# Mutating a minibinder against a nuclear transport factor 2 family protein

The target is a nuclear transport factor 2 family protein from Sphaerotilaceae.

Target sequence: MKRRQMLAASPLLASASTAFADPAHAPLVATALDYIEGWYSGDAARMERALHPDLAKRVLKRLPDGRRRVEHIGALGLVQATRSRAGQQPEAARREVKVLDVFRGAASLRVDAEQWIDYLQLSETEPGRWQIVNVLWEPRQ

Starting binder: QVDSSSSEYQAQKKIQDAMFDIARAYLKAKKGKSHKSKEKLKLFSPEEIKAALDLYNYFKKESKIFQ

The two are predicted to dock like this:
């Protein structure tokens, strides 16, 4: 029940609402959801439309001896890894999307998954169409 | 540059998708469920089926690494 008192309300309330409901961010959020929901459901087609063909996805893994190594997978590999998950999807899981920044045809997003966090960098490859060109992720544990 | 990468991507994807279809046909046929899968497998040698299964299993392993 939003009342007319909002007309005199501080910009703080409007700022919170704008971050979630900004229609200019809808295409970015849609791409991020295709990515994370594609992964959860094993839907290779959703994953593929979310990714630029030159995507790089990286994680810094800690090896058993304490050394650290960057693991890497490309767009086609991630699509096929997603396809291999079909028929074994978990139940619905955490997939909160936050738009961190947008400048012209470049954007940074964060996806909070159940057991990891994804940092995404998107490029507007066609008007109104955003594709992921970089992922850096970090497991929660 | 972009066109070249996209063309190579699509060529590799076509090959890999076909191998996935072979691997899935084998798994369905092994369960005894699918006449279509058994017929499809007749088009491929044991070596081709093994290669398809190896590729399928490789990407299942990758999916566990890149959760």
């Amino acid at each position: 029940m939003k009342r007319r008192q909002m007309l005199a309300a501080s910009p703080l309330l409007a700022s919170a609402s704008t971050a979630f409901a900004d229609p200019a961010h809808a295409p970015l959020v849609a791409t991020a959801l295709d990515y994370i929901e594609g992964w959860y459901s094993g839907d290779a087609a959703r994953m593929e439309r979310a990714l630029h063909p030159d995507l790089a996805k990286r994680v810094l893994k800690r090896l058993p001896d304490g050394r650290r190594r960057v693991e890497h997978i490309g767009a086609l590999g991630l699509v096929q890894a997603t396809r291999s998950r079909a028929g074994q999807q978990p139940e619905a899981a955490r997939r909160e999307v936050k738009v961190l920044d947008v400048f012209r045809g470049a954007a940074s997003l964060r996806v909070d998954a159940e057991q990891w966090i994804d940092y995404l960098q998107l490029s507007e490859t066609e008007p109104g169409r955003w594709q992921i060109v970089n992922v850096l992720w970090e497991p929660r544990q | 540059q972009v066109d070249s990468s996209s063309s190579e991507y699509q060529a590799q994807k076509k090959i890999q998708d076909a191998m996935f279809d072979i691997a899935r046909a084998y798994l369905k046929a092994k369960k005894g469920k699918s006449h279509k899968s058994k017929e499809k497998l007749k088009l491929f040698s044991p070596e081709e089926i093994k290669a398809a299964l190896d590729l399928y299993n490789y990407f299942k392993k990758e999916s566990k690494i890149f959760q």

All structures and binding outcomes here are computed predictions, and none has been measured in an experiment.

## Design 1: Gln67Val

The binder's last residue, Gln67, rests against target Trp116 and hydrogen bonds through its backbone to target Trp39. Relative to the reference (the best design so far, here the starting sequence), Gln67Val gives a poorer predicted binder.

Valine touches both tryptophans, but the hydrogen bond is gone. Its branched side chain may hold the chain end less favorably, so Gln67 stays.

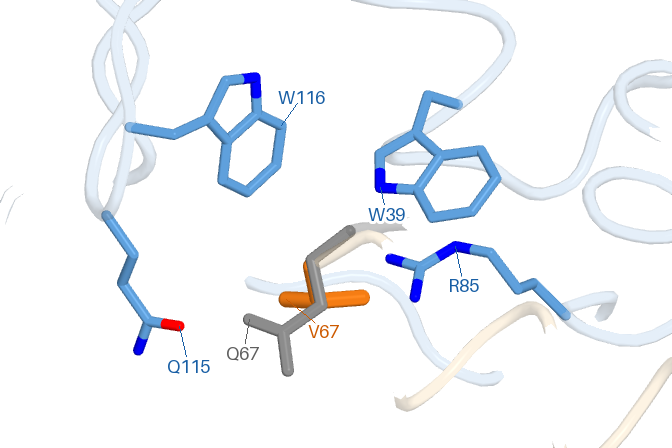
Gln67Val beside target Trp39, Arg85 and Trp116, with the old side chain gray, the new one orange and target residues blue. Only one of the repeated predictions is pictured each time, with dashes for its possible hydrogen bonds; only those that persist from model to model count as bonds in the text.

## Design 2: Gln12Met, Asp17Ser, Glu62Gln

Binder Asp17 hydrogen bonds to target Gln80 and forms a salt bridge with target Arg83. Binder Gln12 only grazes target Leu76, and binder Glu62 grazes target Ile73 and Ala81. Assuming the binder acquires all three mutations, the complex is predicted to be less stable.

Met12 settles against Leu76 and Gln62 changes little, but Ser17 hardly reaches its partners. Binder Asp21 and Arg24 also lose their bonds to Arg83, so the weakened polar network probably outweighs the added hydrophobic contact.

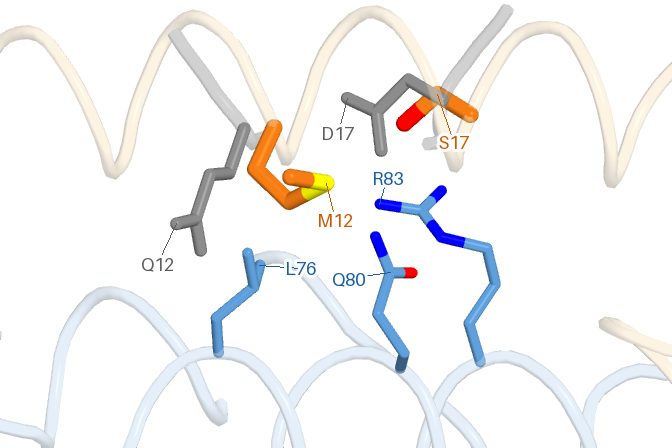
Asp17Ser and Gln12Met with target Leu76, Gln80 and Arg83.

## Design 3: Phe59Tyr

Phe59, in the binder's third helix, lies over target Gly77 and Gln80, and its backbone hydrogen bonds to target Ser84. With Phe59Tyr, the binder is expected to grip the target about the same.

Tyrosine keeps those contacts and adds target Ala81, while binder Phe66 picks up target Trp137. The shared ring seems to do the work, and the reference is unchanged.

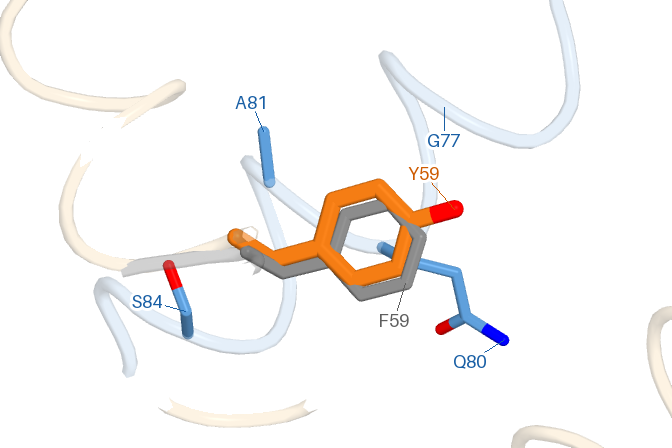
Phe59Tyr with target Gly77, Gln80, Ala81 and Ser84.

## Design 4: Ser63Leu

One turn further along the binder, Ser63 sits against target Ala81 and Arg85. Relative to the reference, Ser63Leu makes a far poorer predicted binder.

The binder can no longer be placed reliably on the target, leaving no new contacts to read. Leucine is plausibly too bulky for a spot where the two helices come close.

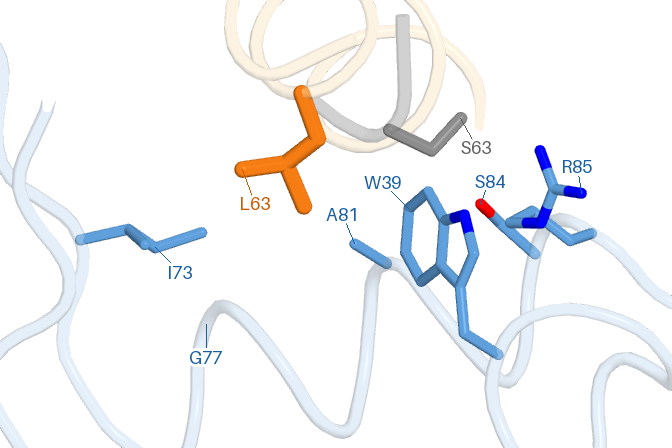
Ser63Leu with target Trp39, Ala81, Ser84 and Arg85.

## Design 5: Asp21Tyr, Ser63Leu, Phe66Leu

On the binder, Asp21 pairs with target Arg83, Ser63 meets target Ala81 and Arg85, and Phe66 lies along target strand residues Glu71, His72 and Ile73. With these three mutations, the modelled complex is far less stable.

Again no dependable arrangement emerges. Ser63Leu did that alone, so this design says little about the other two mutations.

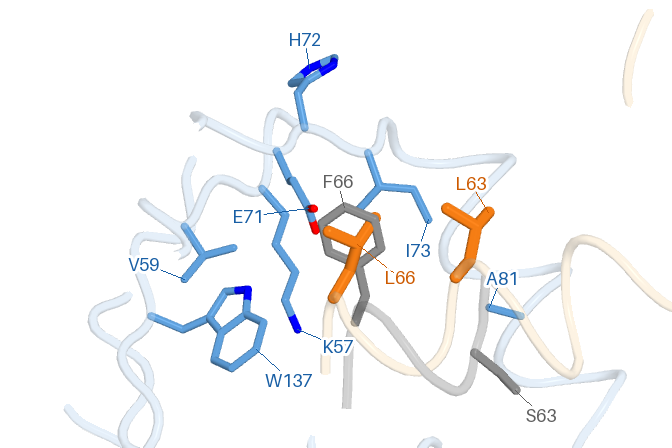
Phe66Leu and Ser63Leu with target Glu71, His72, Ile73, Ala81 and Trp137.

## Design 6: Ser37Ala

Ser37, in the binder's second helix, has no lasting contact with the target. With Ser37Ala, the predicted grip is about the same.

Alanine makes no steady contact either. It generally favors helices, but no benefit shows here, and Ser37 stays.

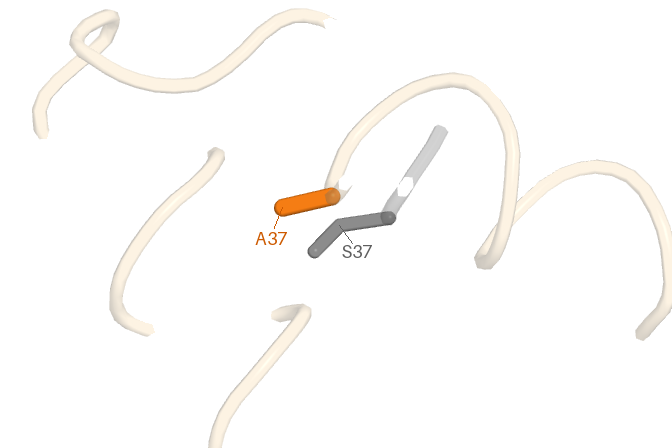
Ser37Ala, with no target residue near enough to draw.

## Design 7: Lys13Ala, Lys60Trp, Phe66Leu

Binder Lys13 forms a salt bridge with target Glu48 and leans on target Leu76. Binder Lys60 hydrogen bonds to the backbone of target Ser84, and binder Phe66 covers target Glu71 through Ile73. Against the reference, these mutations make a poorer binder in the prediction.

Ala13 loses the salt bridge, Trp60 touches Ser84 without the hydrogen bond, and Leu66 contacts target Trp39 and Ile73, giving up the rest of the strand. The bridge from binder Asp21 to target Arg83 also goes. Any of these losses could contribute.

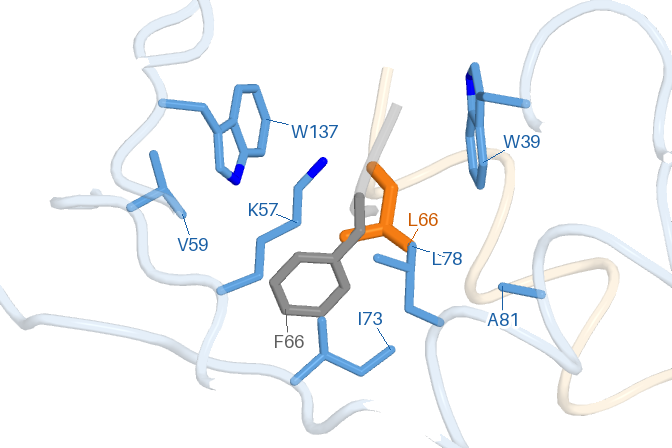
Phe66Leu with target Trp39, Lys57, Ile73 and Trp137.

## Design 8: Ser63Ala

This mutation removes the hydroxyl from binder Ser63, which contacts target Ala81 and Arg85. Assuming the binder acquires Ser63Ala, the complex is predicted to be more stable, and this becomes the reference.

Alanine keeps both contacts. Binder Phe66 gains target Trp137, although binder Arg24 loses its hydrogen bond to target Arg83 and binder Lys60 its packing against target Ser84. A small, helix-favoring side chain may fit this close approach without the cost of burying a hydroxyl.

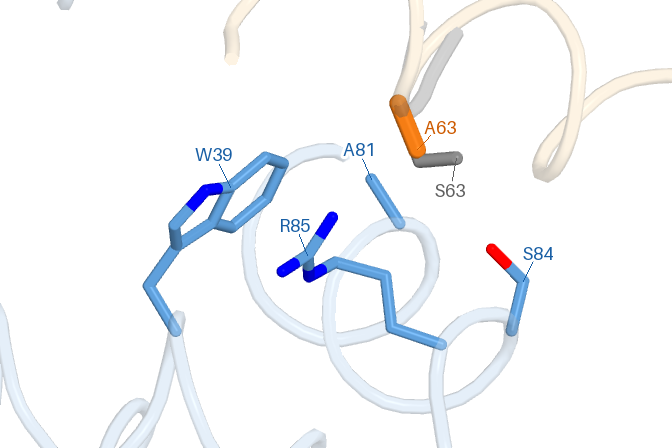
Ser63Ala with target Trp39, Ala81, Ser84 and Arg85.

## Design 9: Lys13Arg, Phe20Arg, Arg24Lys

Along the binder's first helix, Lys13 pairs with target Glu48, Phe20 covers target Gln80, Arg83 and Ser84, and Arg24 brushes target Arg83 and Ala86. With these mutations, the binder is expected to grip the target worse.

Arg13 preserves the salt bridge, and Lys24 has no steady partner. Arg20 retains only Arg83, putting two positive charges together. That repulsion and the lost ring are the likeliest causes, though neither is isolated.

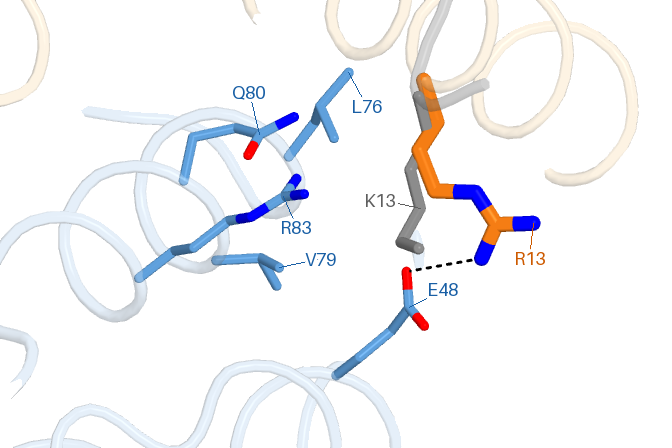
Lys13Arg with target Glu48, Leu76 and Arg83.

## Design 10: Ala29Val

Binder Ala29 lies further along the first helix and makes no regular target contact. Relative to the reference, Ala29Val gives an equivalent predicted binder.

Valine also stays off the target, which probably explains why its extra bulk adds nothing. It is not kept.

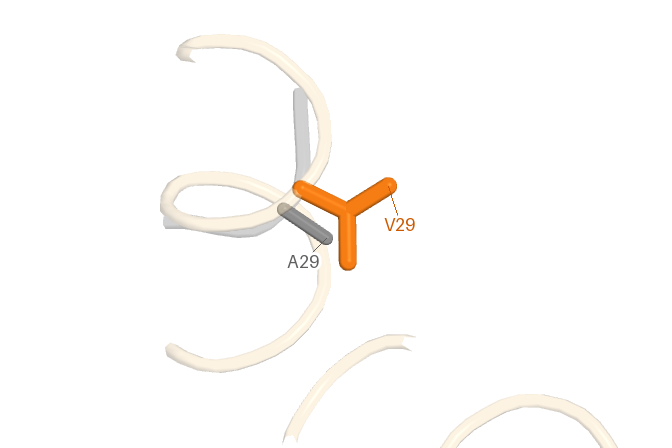
Ala29Val, with no target residue within drawing range.

## Design 11: Phe59Tyr

In the Ala63 reference, binder Phe59 already touches target Ala81 as well as Gly77 and Gln80. If the binder takes on Phe59Tyr, the complex is predicted to be as stable as before.

Tyrosine reproduces these contacts and the backbone hydrogen bond to target Ser84. The hydroxyl again looks merely tolerated, and the reference stands.

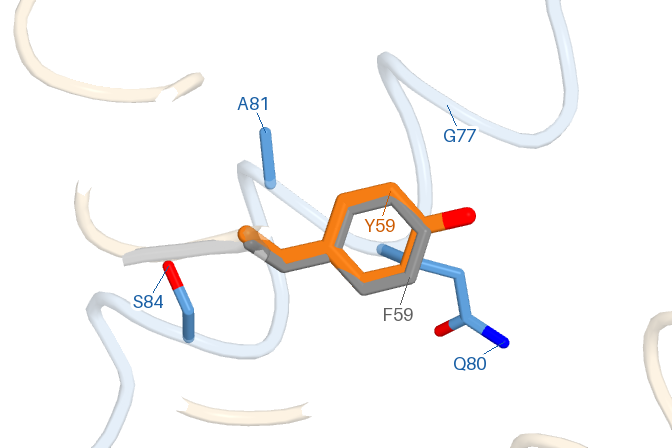
Phe59Tyr beside target Gly77, Gln80, Ala81 and Ser84.

## Design 12: Tyr9Lys, Phe20Tyr, Ile65Val

Binder Tyr9 hydrogen bonds to target Glu48 and rests on target Ala75 and Leu76. Binder Phe20 covers target Gln80, Arg83 and Ser84, while binder Ile65 skims target Lys61 and Trp137. With these mutations, the predicted grip is far worse.

The binder's placement is too uncertain to assign contacts. Tyr9Lys is a reasonable suspect because it replaces a well-seated ring with a flexible, charged chain, but the other mutations may share the blame.

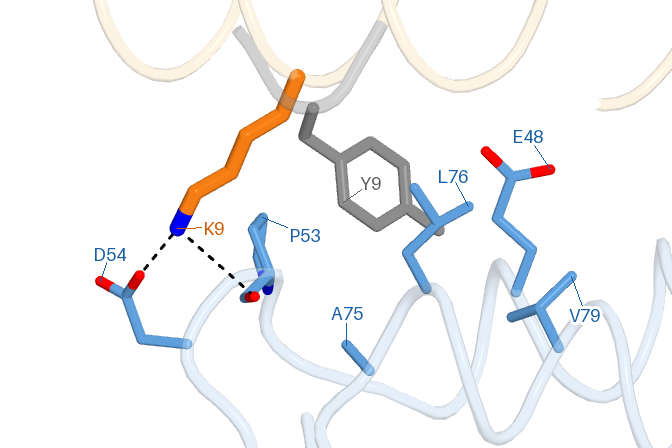
Tyr9Lys with target Glu48, Pro53, Ala75 and Leu76.

## Design 13: Arg24Phe, Phe59Tyr, Glu62Leu

Binder Arg24 lightly touches target Arg83 and Ala86, binder Phe59 covers target Gly77, Gln80 and Ala81, and binder Glu62 grazes target Ile73 and Ala81. Relative to the reference, these mutations make a better predicted binder, and all three are carried forward.

Phe24 lies against Arg83, replacing a like charge with a ring, a good general partner for arginine. Tyr59 keeps its packing but loses the backbone bond to target Ser84, which binder Lys60 now presses against. Leu62 only grazes Ile73. Since Phe59Tyr was neutral alone, Phe24 is the most plausible source of the gain, though it is not tested separately.

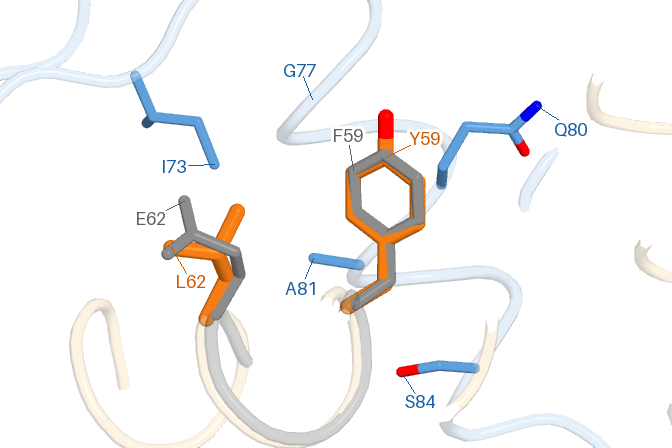
Phe59Tyr and Glu62Leu with target Ile73, Gly77, Gln80 and Ala81.

## Design 14: Ser5Lys, Tyr9His, Ala63Arg

On the binder, Ser5 just reaches target Asp54, Tyr9 spans target Glu48, Pro53, Ala75 and Leu76, and Ala63 nestles among target Trp39, Ala81 and Arg85. Assuming the binder acquires these mutations, the computed complex is less stable.

Lys5 gains a salt bridge to Asp54, but His9 keeps only Leu76. Arg63 hydrogen bonds to target Ser84, yet loses Ala81 and brings its charge near Arg85. The new polar bonds apparently cannot offset the lost packing and the repulsion.

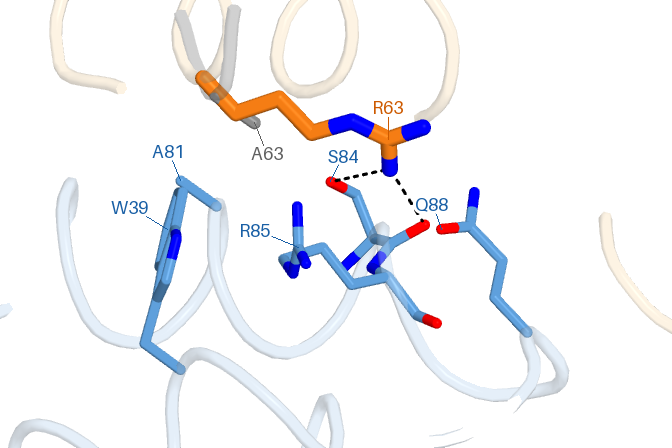
Ala63Arg with target Trp39, Ala81, Ser84 and Arg85.

## Design 15: Gln12Glu, Tyr59Phe, Ala63Ser

Binder Gln12 now rests on target Leu76. The other mutations restore starting residues at binder Tyr59, over target Gly77, Gln80 and Ala81, and binder Ala63, beside target Trp39, Ala81 and Arg85. With all three, the binder is predicted to grip about the same, so the reference stands.

Each position keeps its partners. Alanine's earlier advantage over serine may therefore depend on the surrounding sequence, or be masked here by the accompanying mutations.

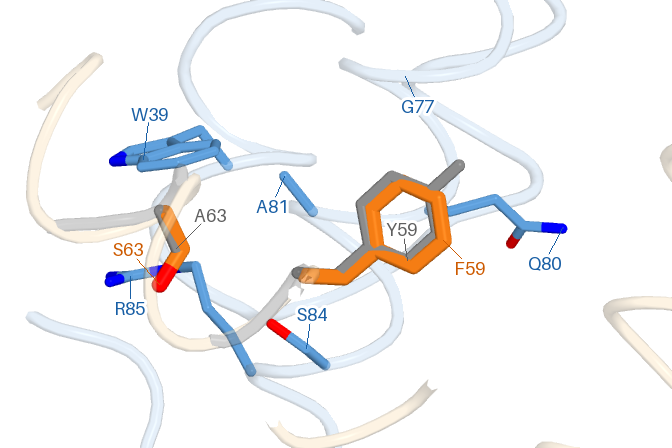
Tyr59Phe and Ala63Ser with target Trp39, Gly77, Gln80, Ala81 and Arg85.

## Design 16: Gln16Glu, Tyr59His, Leu62Phe

Binder Gln16 hydrogen bonds to target Gln80, binder Tyr59 covers target Gly77, Gln80 and Ala81, and binder Leu62 skims target Ile73. Compared with the reference, these mutations give a far poorer predicted binder.

Glu16 keeps the hydrogen bond and Phe62 meets Ile73 more fully, but His59 holds only Gln80. Binder Phe66 also loses a backbone hydrogen bond to target Lys57. The smaller, more polar histidine probably covers the Gly77 and Ala81 surface poorly, though the new charge at 16 or bulk at 62 could also matter.

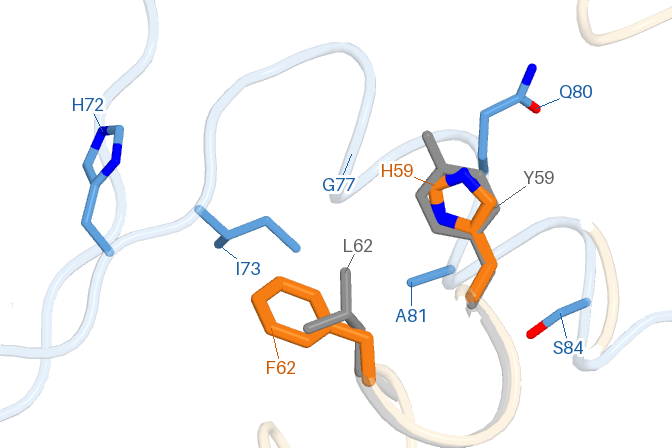
Tyr59His and Leu62Phe with target Ile73, Gly77, Gln80 and Ala81.

## Design 17: Tyr9Met, Tyr59Lys, Gln67Val

Binder Tyr9 occupies the patch around target Glu48 and Leu76, binder Tyr59 the one around target Gly77, and binder Gln67 touches target Trp116. Should the binder acquire these mutations, the complex is expected to be far less stable.

No trustworthy binding geometry results. Removing two interface rings at once is the likely cause, and Gln67Val was already unfavorable alone.

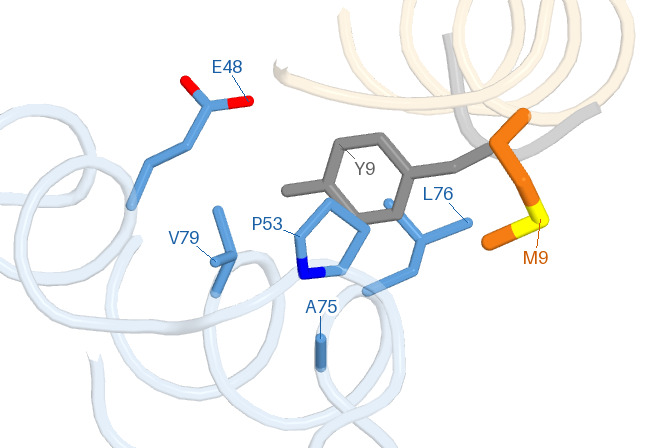
Tyr9Met, laid onto the earlier design's pose, with target Glu48, Pro53, Ala75 and Leu76.

## Design 18: Asp17Asn

In the current reference, binder Asp17 hydrogen bonds to target Gln80. With Asp17Asn, the modelled grip is about the same, and Asp17 stays.

Asparagine bonds to both Gln80 and target Arg83, while binder Phe66 loses target Trp137. Alongside the shorter serine in design 2, this suggests that reaching a hydrogen bond partner matters more here than charge.

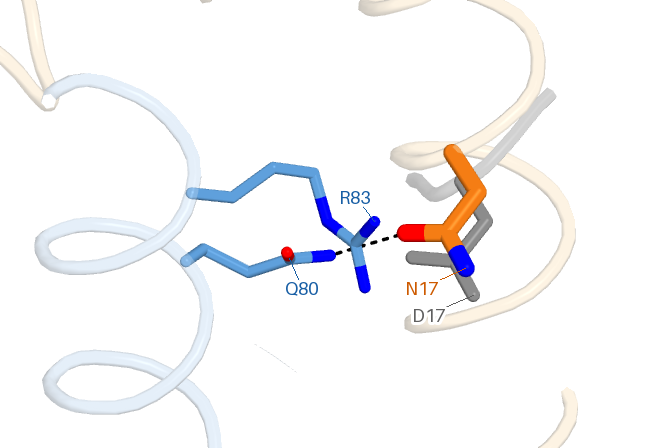
Asp17Asn with target Gln80 and Arg83.

## Design 19: Asp21Lys

Binder Asp21 forms a salt bridge with target Arg83, and this mutation reverses its charge. Relative to the reference, Asp21Lys makes an equivalent predicted binder, and it is not adopted.

Lys21 has no persistent target contact. The flexible lysine can presumably turn away from Arg83, and the original bridge may have been worth little, as is common for exposed ion pairs.

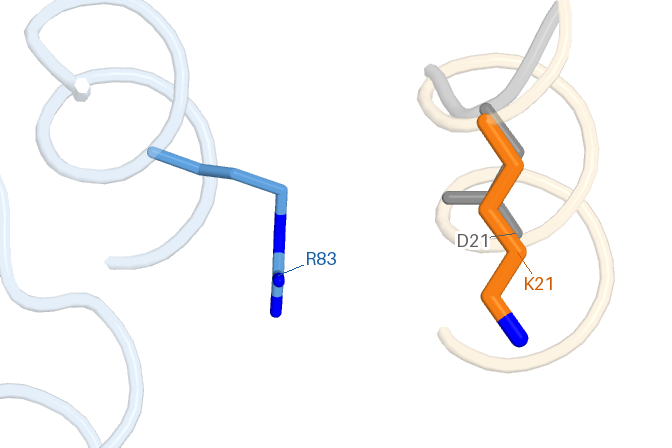
Asp21Lys with target Arg83.

## What this target wants from a binder

The best overall is design 13, which carries Arg24Phe, Phe59Tyr, Glu62Leu and Ser63Ala. It is predicted to bind far better than the start, with a confidently modelled interface.

Final binder: QVDSSSSEYQAQKKIQDAMFDIAFAYLKAKKGKSHKSKEKLKLFSPEEIKAALDLYNYYKKLAKIFQ

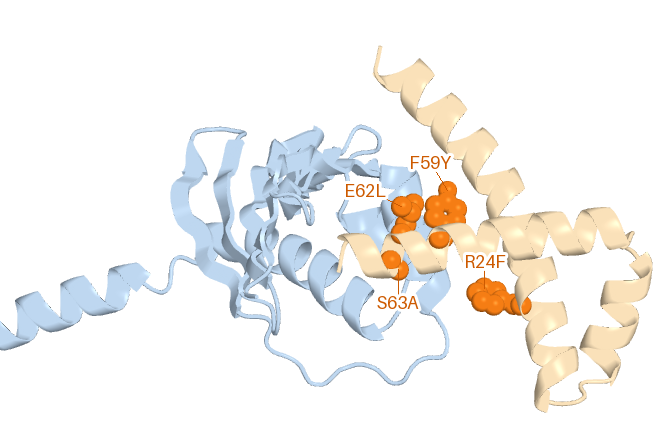
The final complex, with the target pale blue, the binder pale orange and side chains that differ from the start as orange spheres.

The predictions favor aromatic rings along the target helix that runs through Ala75 to Arg85. On the binder, Tyr9 covers target Ala75 and Leu76 while bonding to target Glu48, Phe20 and Phe24 meet target Arg83, and either phenylalanine or tyrosine at 59 covers target Gly77 and Ala81. Binder Phe66 extends the interface onto the target's strands, and glutamine is preferred to valine at 67. Position 63 needs a small side chain, with alanine ahead of serine when compared alone.

Polar support comes from binder Lys13 pairing with target Glu48, and from binder Gln16 and aspartate or asparagine at 17 bonding to target Gln80. The salt bridge from binder Asp21 appears dispensable, and the mutations at 29 and 37, off the interface, make no clear difference.

The predictions argue most directly against bulk at binder position 63. They also disfavor arginine at 20 or 63, beside the target's own arginines, and trading the rings at 9, 59 or 66 for histidine or nonaromatic residues, although those lessons rest on combined mutations and are less certain.